Researcher: This site on the bacterial metallopeptidase ImmA mixes aromatic and aliphatic side chains with polar groups and exposed backbone. How does a 70-residue minibinder cover the greasy parts while satisfying the polar ones?

The target is: MKTAEHIIETVDKLVRKHHTRDPYELCQLLGIKIHYYDLQKKLKGFFYYQSRQKNIVIDHNVNGILERILVAHELGHAVLHTKIAMMHGFQEMEVFDDRSIEENEANFFAAELLLEDVEVLECLSEHTFFETAKMLYVPAALLDYKFSLLHEKGELVNSMYIRKADFLKEDLHAYDNDVSYGDI

The starting binder is: MLKFLKTFFEIPVSQGKGNPDSLFLLDIVLGMTEQAIEYEKKNGGDPEEIKELEELKKKVEEEIEYFKRQ

A model of the two together, with the target as the first chain:
């Protein structure tokens, strides 16, 4: 299992090297293609490697906010879990029994990439956790992942215990339930 | 893995031959299923899961042939 420190360092290195936090730009720079297909809301997205090409597929039915987060999550797999992703493609954690570790790591990666420390901490100085998630326009589960990273950096925040490895992919039996989004 | 691949396989099947993406998606499913089989065999995976993956591969191949027949 990768430490929070490793994930923080990995994101920092990518951002410093490429001068961007935009997951779409990072995919382009890293040679990862993004495809959109109608996945009928049965799958939100996935990564696959075939014919020497890294690919991310996103369900064209997702809203733009979820899309950006899904791309960052799948990029996390491409960066953190390269060997596994290239050997047999990448799927949501429900496909692999011990995939919840890798799904959590990809979620930590997405949270660190998409949510800047200063912006989160400034919102928290005046607002509750849920108000902050609403103001930053992200799912509460993603913000909770960010809280764990901020705590690792020495900030006085604690996990709300609402994050889940599958919050982006959702169980196939619970389609279209974005309860963590509150403001979407 | 098997649950994801089965769910993914159902998408191009339900879209049918009229959707131009269906064959493309079936090819991705086939490739991912083959990769999963290779991975499980190489890493001492559950023989029953490997058997189910191979059964899925056969179903995917049959569907690809069906879609190509016109």
């Amino acid at each position: 299992m990768k430490t929070a420190e490793h994930i923080i360092e990995t994101v920092d290195k990518l951002v410093r090297k490429h001068h961007t936090r935009d997951p779409y730009e990072l995919c382009q720079l890293l040679g990862i293609k993004i495809h959109y297909y109608d996945l009928q809301k049965k799958l939100k997205g996935f990564f696959y490697y075939q014919s020497r090409q890294k690919n991310i597929v996103i369900d064209h039915n997702v809203n733009g906010i979820l899309e950006r987060i899904l791309v960052a999550h799948e990029l996390g797999h491409a960066v953190l879990h390269t060997k596994i992703a290239m050997m047999h493609g990448f799927q949501e954690m429900e496909v692999f029994d011990d995939r919840s570790i890798e799904e959590n790591e990809a979620n930590f990666f997405a949270a660190e990439l998409l949510l800047e420390d200063v912006e989160v901490l400034e919102c928290l100085s005046e607002h509750t956790f849920f108000e902050t998630a609403k103001m930053l326009y992200v799912p509460a589960a993603l913000l909770d992942y960010k809280f764990s990273l901020l705590h690792e950096k020495g900030e006085l925040v604690n996990s709300m215990y609402i994050r889940k490895a599958d919050f982006l992919k959702e169980d196939l039996h619970a389609y279209d339930n974005d309860v963590s989004y509150g403001d979407i | 893995m098997l649950k994801f691949l089965k769910t993914f396989f159902e998408i191009p099947v339900s879209q049918g031959k009229g959707n131009p993406d269906s064959l493309f998606l079936l090819d991705i499913v086939l490739g991912m299923t083959e990769q999963a089989i290779e991975y499980e065999k190489k890493n001492g995976g559950d023989p029953e899961e490997i058997k189910e993956l191979e059964e899925l591969k056969k179903k995917v191949e049959e569907e690809i042939e069906y879609f190509k027949r016109q």

Modeller: The binder's first helix lies against target L39 through L43 and F46, its second against target Y37, Y48 through Q50 and H88. All structures and binding effects here are predicted, not measured. Each step mutates the binder and is compared with the working design, the best so far.

Researcher: With F to H at position 4, S to Q at 14 and Q to M at 15, would it lose grip?

Modeller: Yes, its predicted grip loosens greatly, with no reliable pose. Binder F4 sat against target L43 and F46, and S14 hydrogen-bonded to target Q40. Either loss could matter.

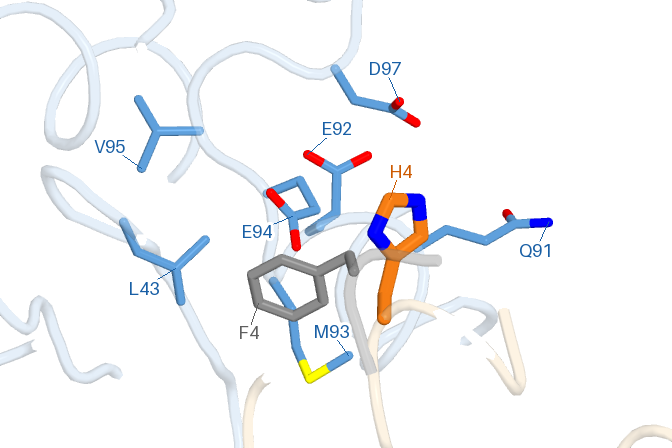
F to H at position 4 near target L43 and M93, with the old side chain gray, the new orange and target residues blue. In every panel, a dashed line is a polar contact in that particular model; the discussion ignores those that don't recur across predictions.

Researcher: Would I regret ordering K to P at position 3 with M to F at 32?

Modeller: Probably; predicted binding worsens. Binder F32 keeps target F46 and Y48 and adds M93, but the pose shifts, costing first-helix packing and a hydrogen bond to target Q50. Proline may also disturb that helix.

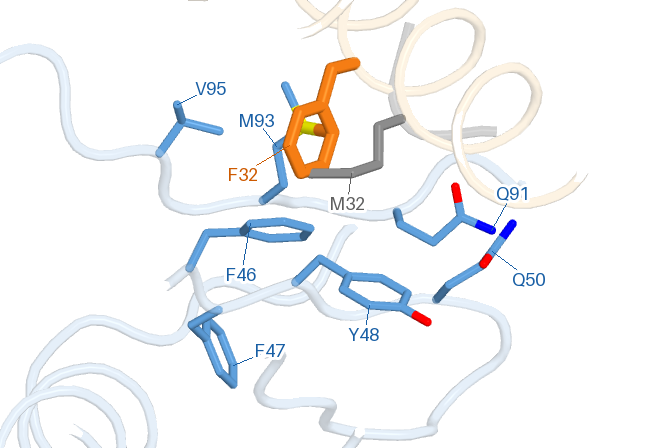
M to F at position 32, with target F46, Y48 and M93.

Researcher: Do T to L at position 7 and I to S at 11 make a weaker binder?

Modeller: Much weaker, by prediction, with no dependable pose. Binder T7 touched target L43, while I11 nestled among target L39, Q40, K42 and L43. Serine plausibly leaves that patch uncovered.

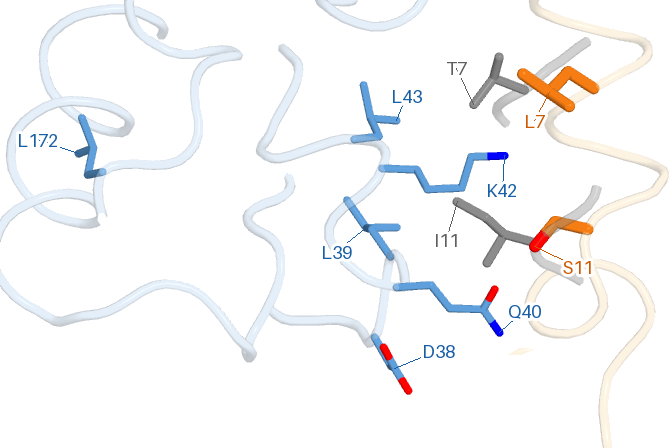
I to S at position 11 and T to L at 7, with target L39, K42 and L43.

Researcher: Would I to Q at position 11 and L to I at 25 loosen its grip?

Modeller: Yes, sharply in the model, and the pose becomes uncertain. Glutamine brings an amide to those target leucines, though replacing binder L25, which lay against target Y37, may contribute.

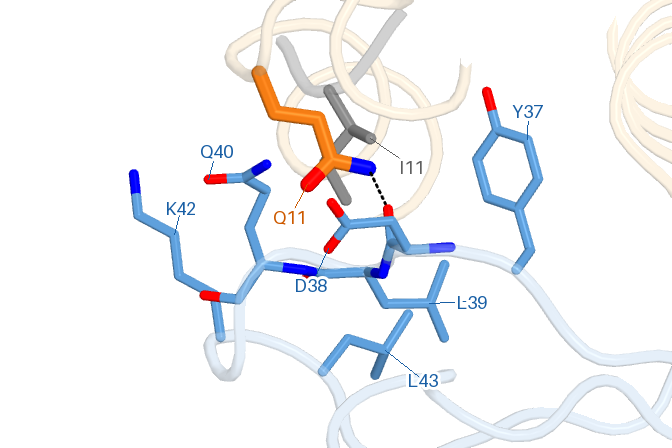
I to Q at position 11, with target L39, Q40 and L43.

Researcher: Would I regret S to E at position 14, G to D at 31 and E to I at 34?

Modeller: Probably; computed binding drops. Binder E14 swaps the hydrogen bond to target Q40 for a salt bridge with K42, while the second helix loses hydrogen bonds to target Y49 and Q50. D31 only grazes the target, and I34 makes no lasting contact.

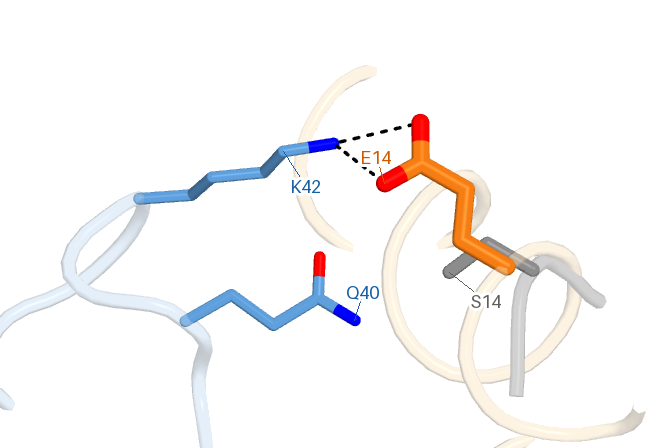
S to E at position 14, with target Q40 and K42.

Researcher: Do F to L at position 8 and Q to L at 15 weaken it?

Modeller: No, it is predicted to be stronger, and becomes the working design. Binder L8 retains target L43 and F46. L15 settles against target D38 and Q40, which glutamine only brushed, and binder D21 gains a hydrogen bond to D38's backbone. Snugger packing there may explain the gain, though neither mutation is isolated.

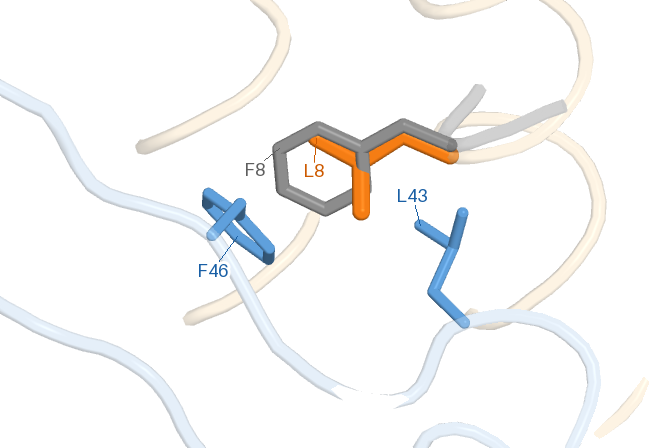
F to L at position 8, with target L43 and F46.

Researcher: Would it lose grip with L to N at position 15, M to Q at 32 and Q to N at 70?

Modeller: Yes, the modelled grip loosens. Binder Q32 trades some aromatic packing for hydrogen bonds to target Q50 and Y49's backbone. N15 hydrogen-bonds to target Q40, but leucine's packing and the bond to target D38 vanish. Position 70 stays clear.

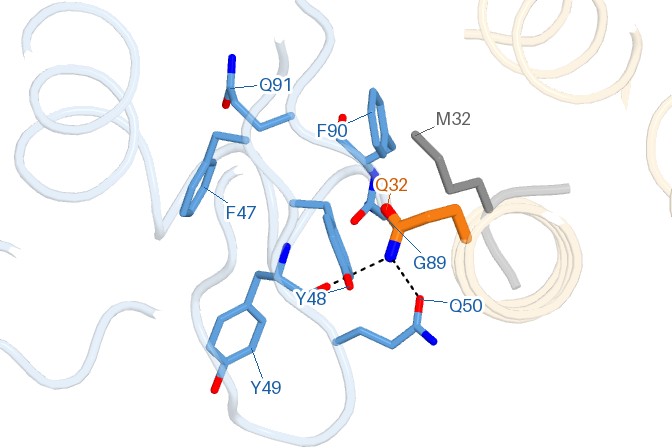
M to Q at position 32, with target Y48, Y49 and Q50.

Researcher: Would I regret S to M at position 14, D to R at 21 and Y to T at 39?

Modeller: Probably; predicted binding collapses, with no credible pose. The old side chains hydrogen-bonded to target Q40, hydrogen-bonded to target D38's backbone and rested on target H88, respectively. Blame cannot be divided.

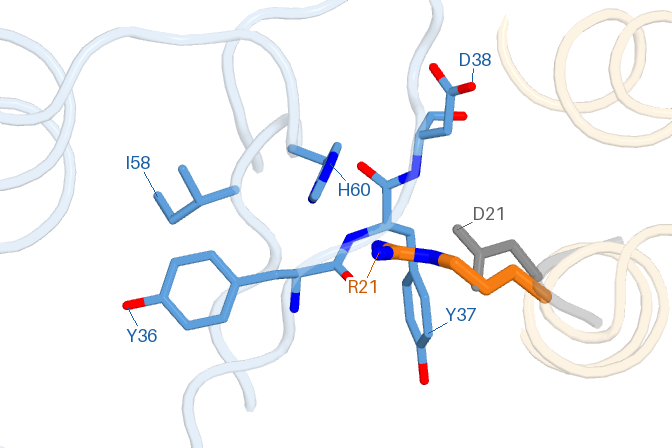
D to R at position 21, laid onto the earlier pose, with target Y37 and D38.

Researcher: Does it weaken with L to Q at both positions 5 and 15?

Modeller: Yes, greatly, the prediction says, and no pose is trustworthy. The leucines covered target F90, D38 and Q40. The starting design held its pose with Q15, which casts suspicion on position 5.

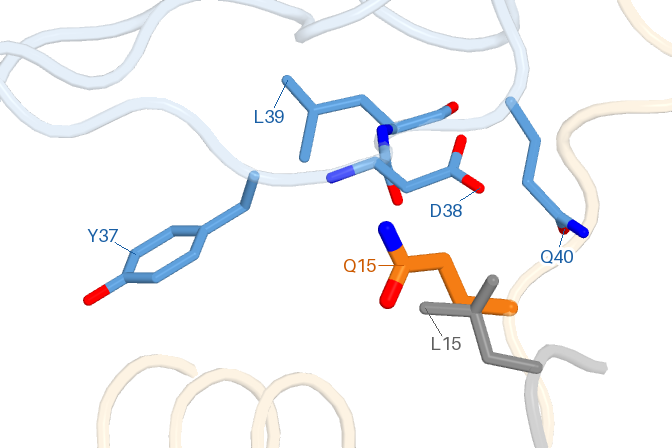
L to Q at position 15, laid onto the earlier pose, with target D38 and Q40.

Researcher: Would F to Y at position 24 and Y to P at 39 cost grip?

Modeller: Yes, its predicted grip slackens. Binder Y24 still meets target Y37, but P39 hardly reaches target H88, where tyrosine lay. Proline may also strain the helix.

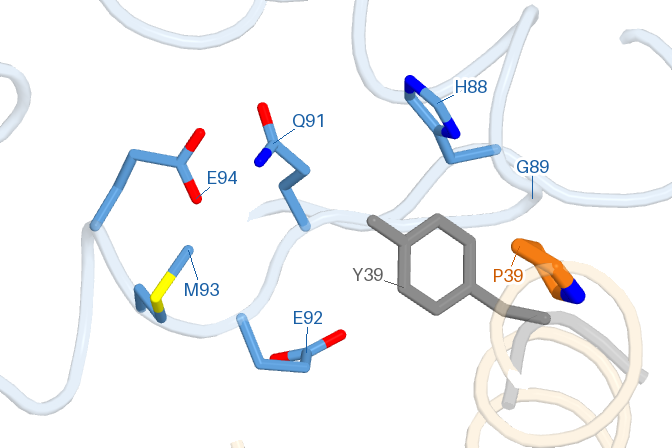
Y to P at position 39, with target H88 and G89.

Researcher: Would I regret F to L at position 4 with E to K at 40?

Modeller: Probably; modelled binding declines. Binder L4 keeps target L43 but loses F46, suggesting the ring's reach matters. Binder position 40 has no stable contact either way.

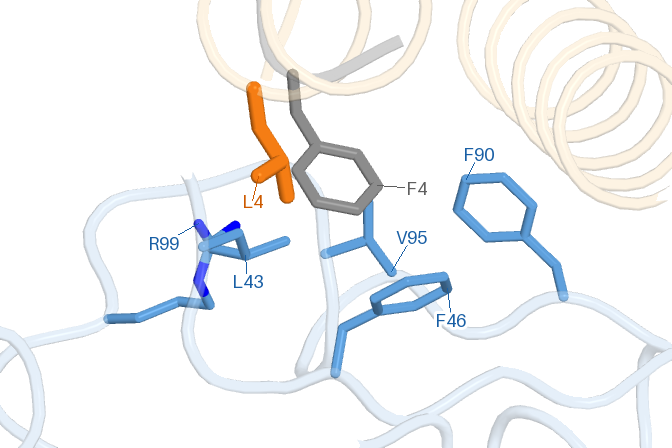
F to L at position 4, with target L43 and F46.

Researcher: Do F to P at position 24, G to N at 31 and M to Q at 32 weaken it?

Modeller: Not weaker; stronger, by prediction, so this becomes the working design. Binder P24 still touches target Y37, and N31 leans on Q50, which glycine only skimmed. Q32 lies against target Y48, G89 and F90 and hydrogen-bonds to Q50 and Y49's backbone, although binder I28 loses contacts. Q32 also appeared in a losing step, so its companions evidently matter.

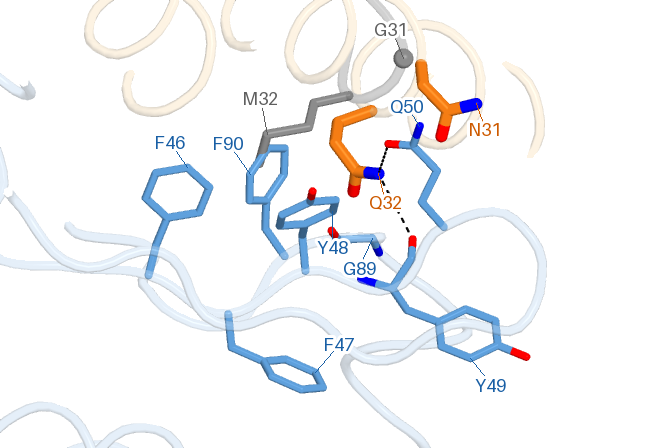
M to Q at position 32 and G to N at 31, with target Y48, Y49 and Q50.

Researcher: Would it lose grip with K to R at position 6, S to E at 14 and F to L at 67?

Modeller: Yes, the computed grip loosens greatly. Binder E14 again abandons target Q40 for K42, and packing on target F90 and M87 thins. The other positions lie off the interface, though losing binder F67 might unsettle the fold.

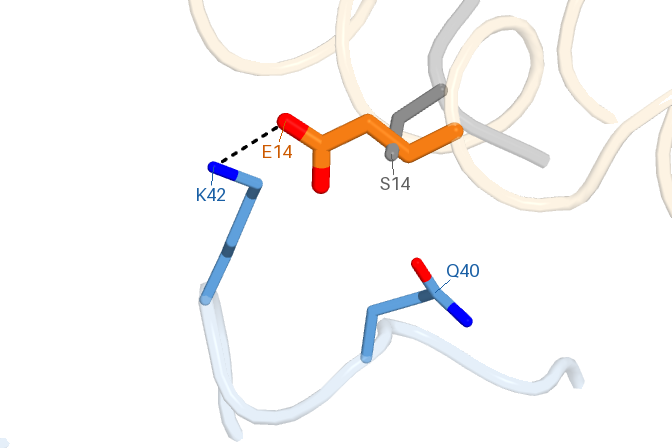
S to E at position 14, with target Q40 and K42.

Researcher: Would I regret L to F at position 8 with I to V at 11?

Modeller: Probably; predicted binding falls steeply, leaving no convincing pose. Binder L8 met target F46, as the starting F8 did, so I suspect valine is too short to cover target L39, K42 and L43.

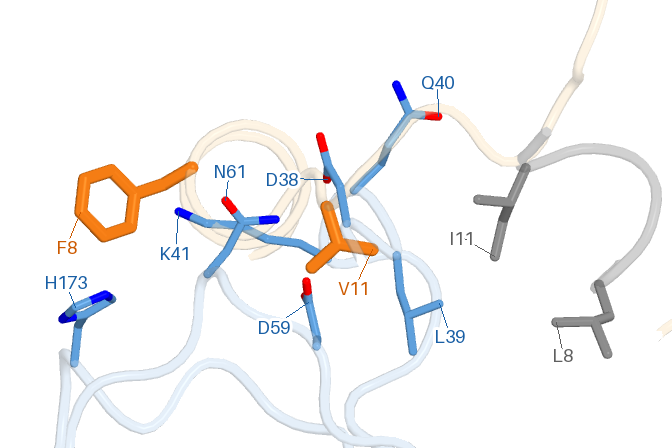
I to V at position 11 and L to F at 8, laid onto the earlier pose, with target L39 and Q40.

Researcher: Do S to E at position 14, E to K at 62 and K to R at 68 weaken it?

Modeller: Yes, far weaker in the model. The binder sits differently, with E14 hydrogen-bonding to target Y37 instead of Q40. The other mutations make no lasting target contact.

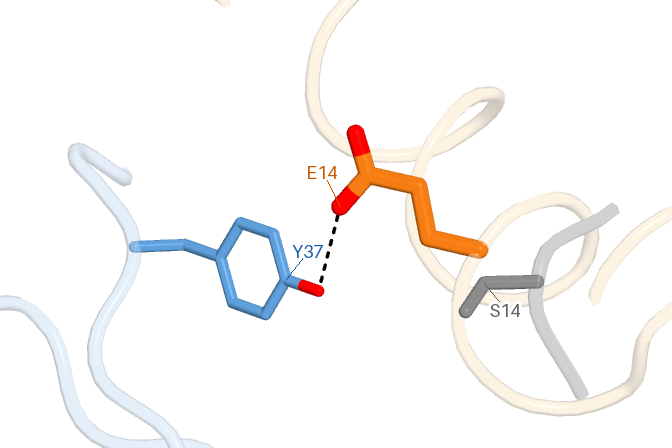
S to E at position 14, with the old binder laid onto the new pose, and target Y37.

Researcher: Would I to F at position 11 and L to M at 25 loosen its grip?

Modeller: Yes, the expected grip loosens. Binder F11 keeps isoleucine's partners, while M25 holds target Y37 but releases L39. Either that gap or the ring's shape could be responsible.

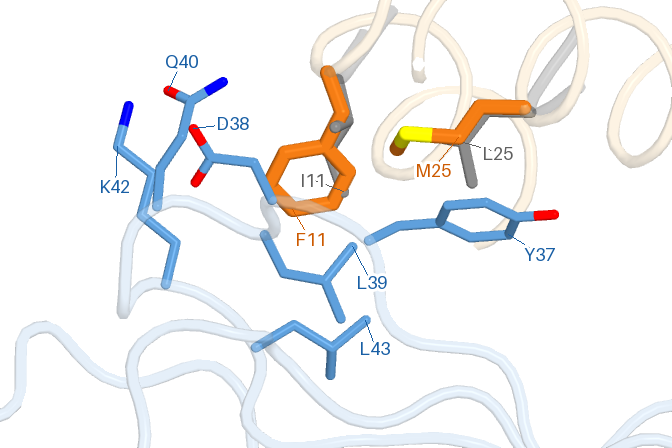
I to F at position 11 and L to M at 25, with target Y37, L39 and L43.

Researcher: Would I regret K to E at position 3 with L to N at 25?

Modeller: Probably; predicted binding is far worse, and the pose unresolved. Binder K3 had no stable contact, so the likelier cause is a small amide replacing leucine against target Y37 and L39.

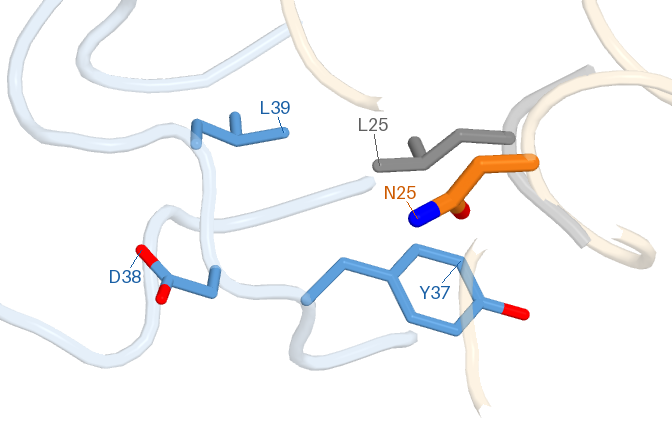
L to N at position 25, laid onto the earlier pose, with target Y37 and L39.

Researcher: Do E to Q at position 10 and Q to H at 35 weaken it?

Modeller: Not weaker, just about equivalent by prediction, so the working design stays. Binder position 10 still skims target K42. H35 loses the hydrogen bond to target Y49's backbone, but its own backbone bonds to target Q91, perhaps compensating.

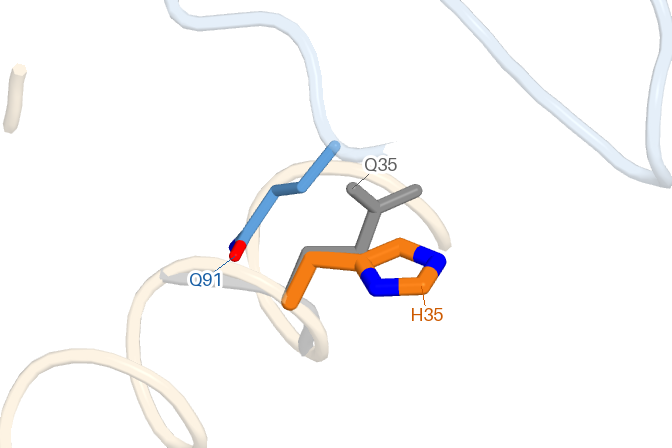
Q to H at position 35, with the old binder laid onto the new pose, and target Q91.

Researcher: Which design comes out best?

Modeller: The one carrying L8, L15, P24, N31 and Q32, predicted to bind far better than the start: MLKFLKTLFEIPVSLGKGNPDSLPLLDIVLNQTEQAIEYEKKNGGDPEEIKELEELKKKVEEEIEYFKRQ

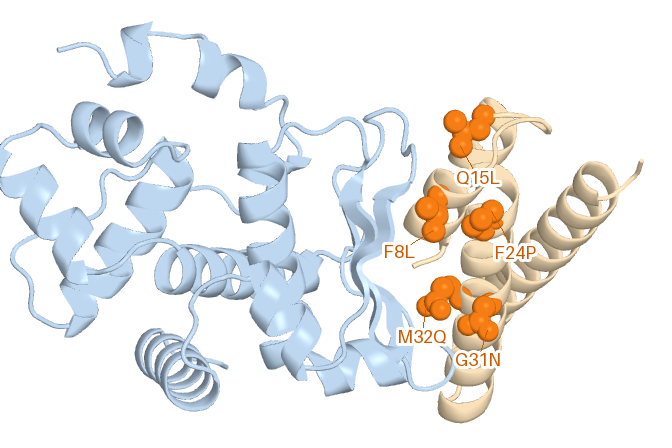
The final complex, with the target pale blue, the binder pale orange and changed side chains as orange spheres.

Researcher: What does this target want from a binder?

Modeller: The predictions favor a hydrophobic face: binder F4 and L8 over target F46, I11 against target L39 and L43, L15 beside target D38 and Q40, L25 across target Y37 and L39, and I28 on target Y48. Binder Y39 supplies a ring for target M87 and H88.

They also favor well-placed polar groups: binder S14 for target Q40, D21 for target D38's backbone, and N31, Q32 and Q35 along target Y49 and Q50.

They disfavor polar or resized residues at binder positions 11 and 25, losing the phenyl ring at 4, and glutamate at 14, even with a salt bridge. Since mutations always came in groups, each single-position preference remains an inference.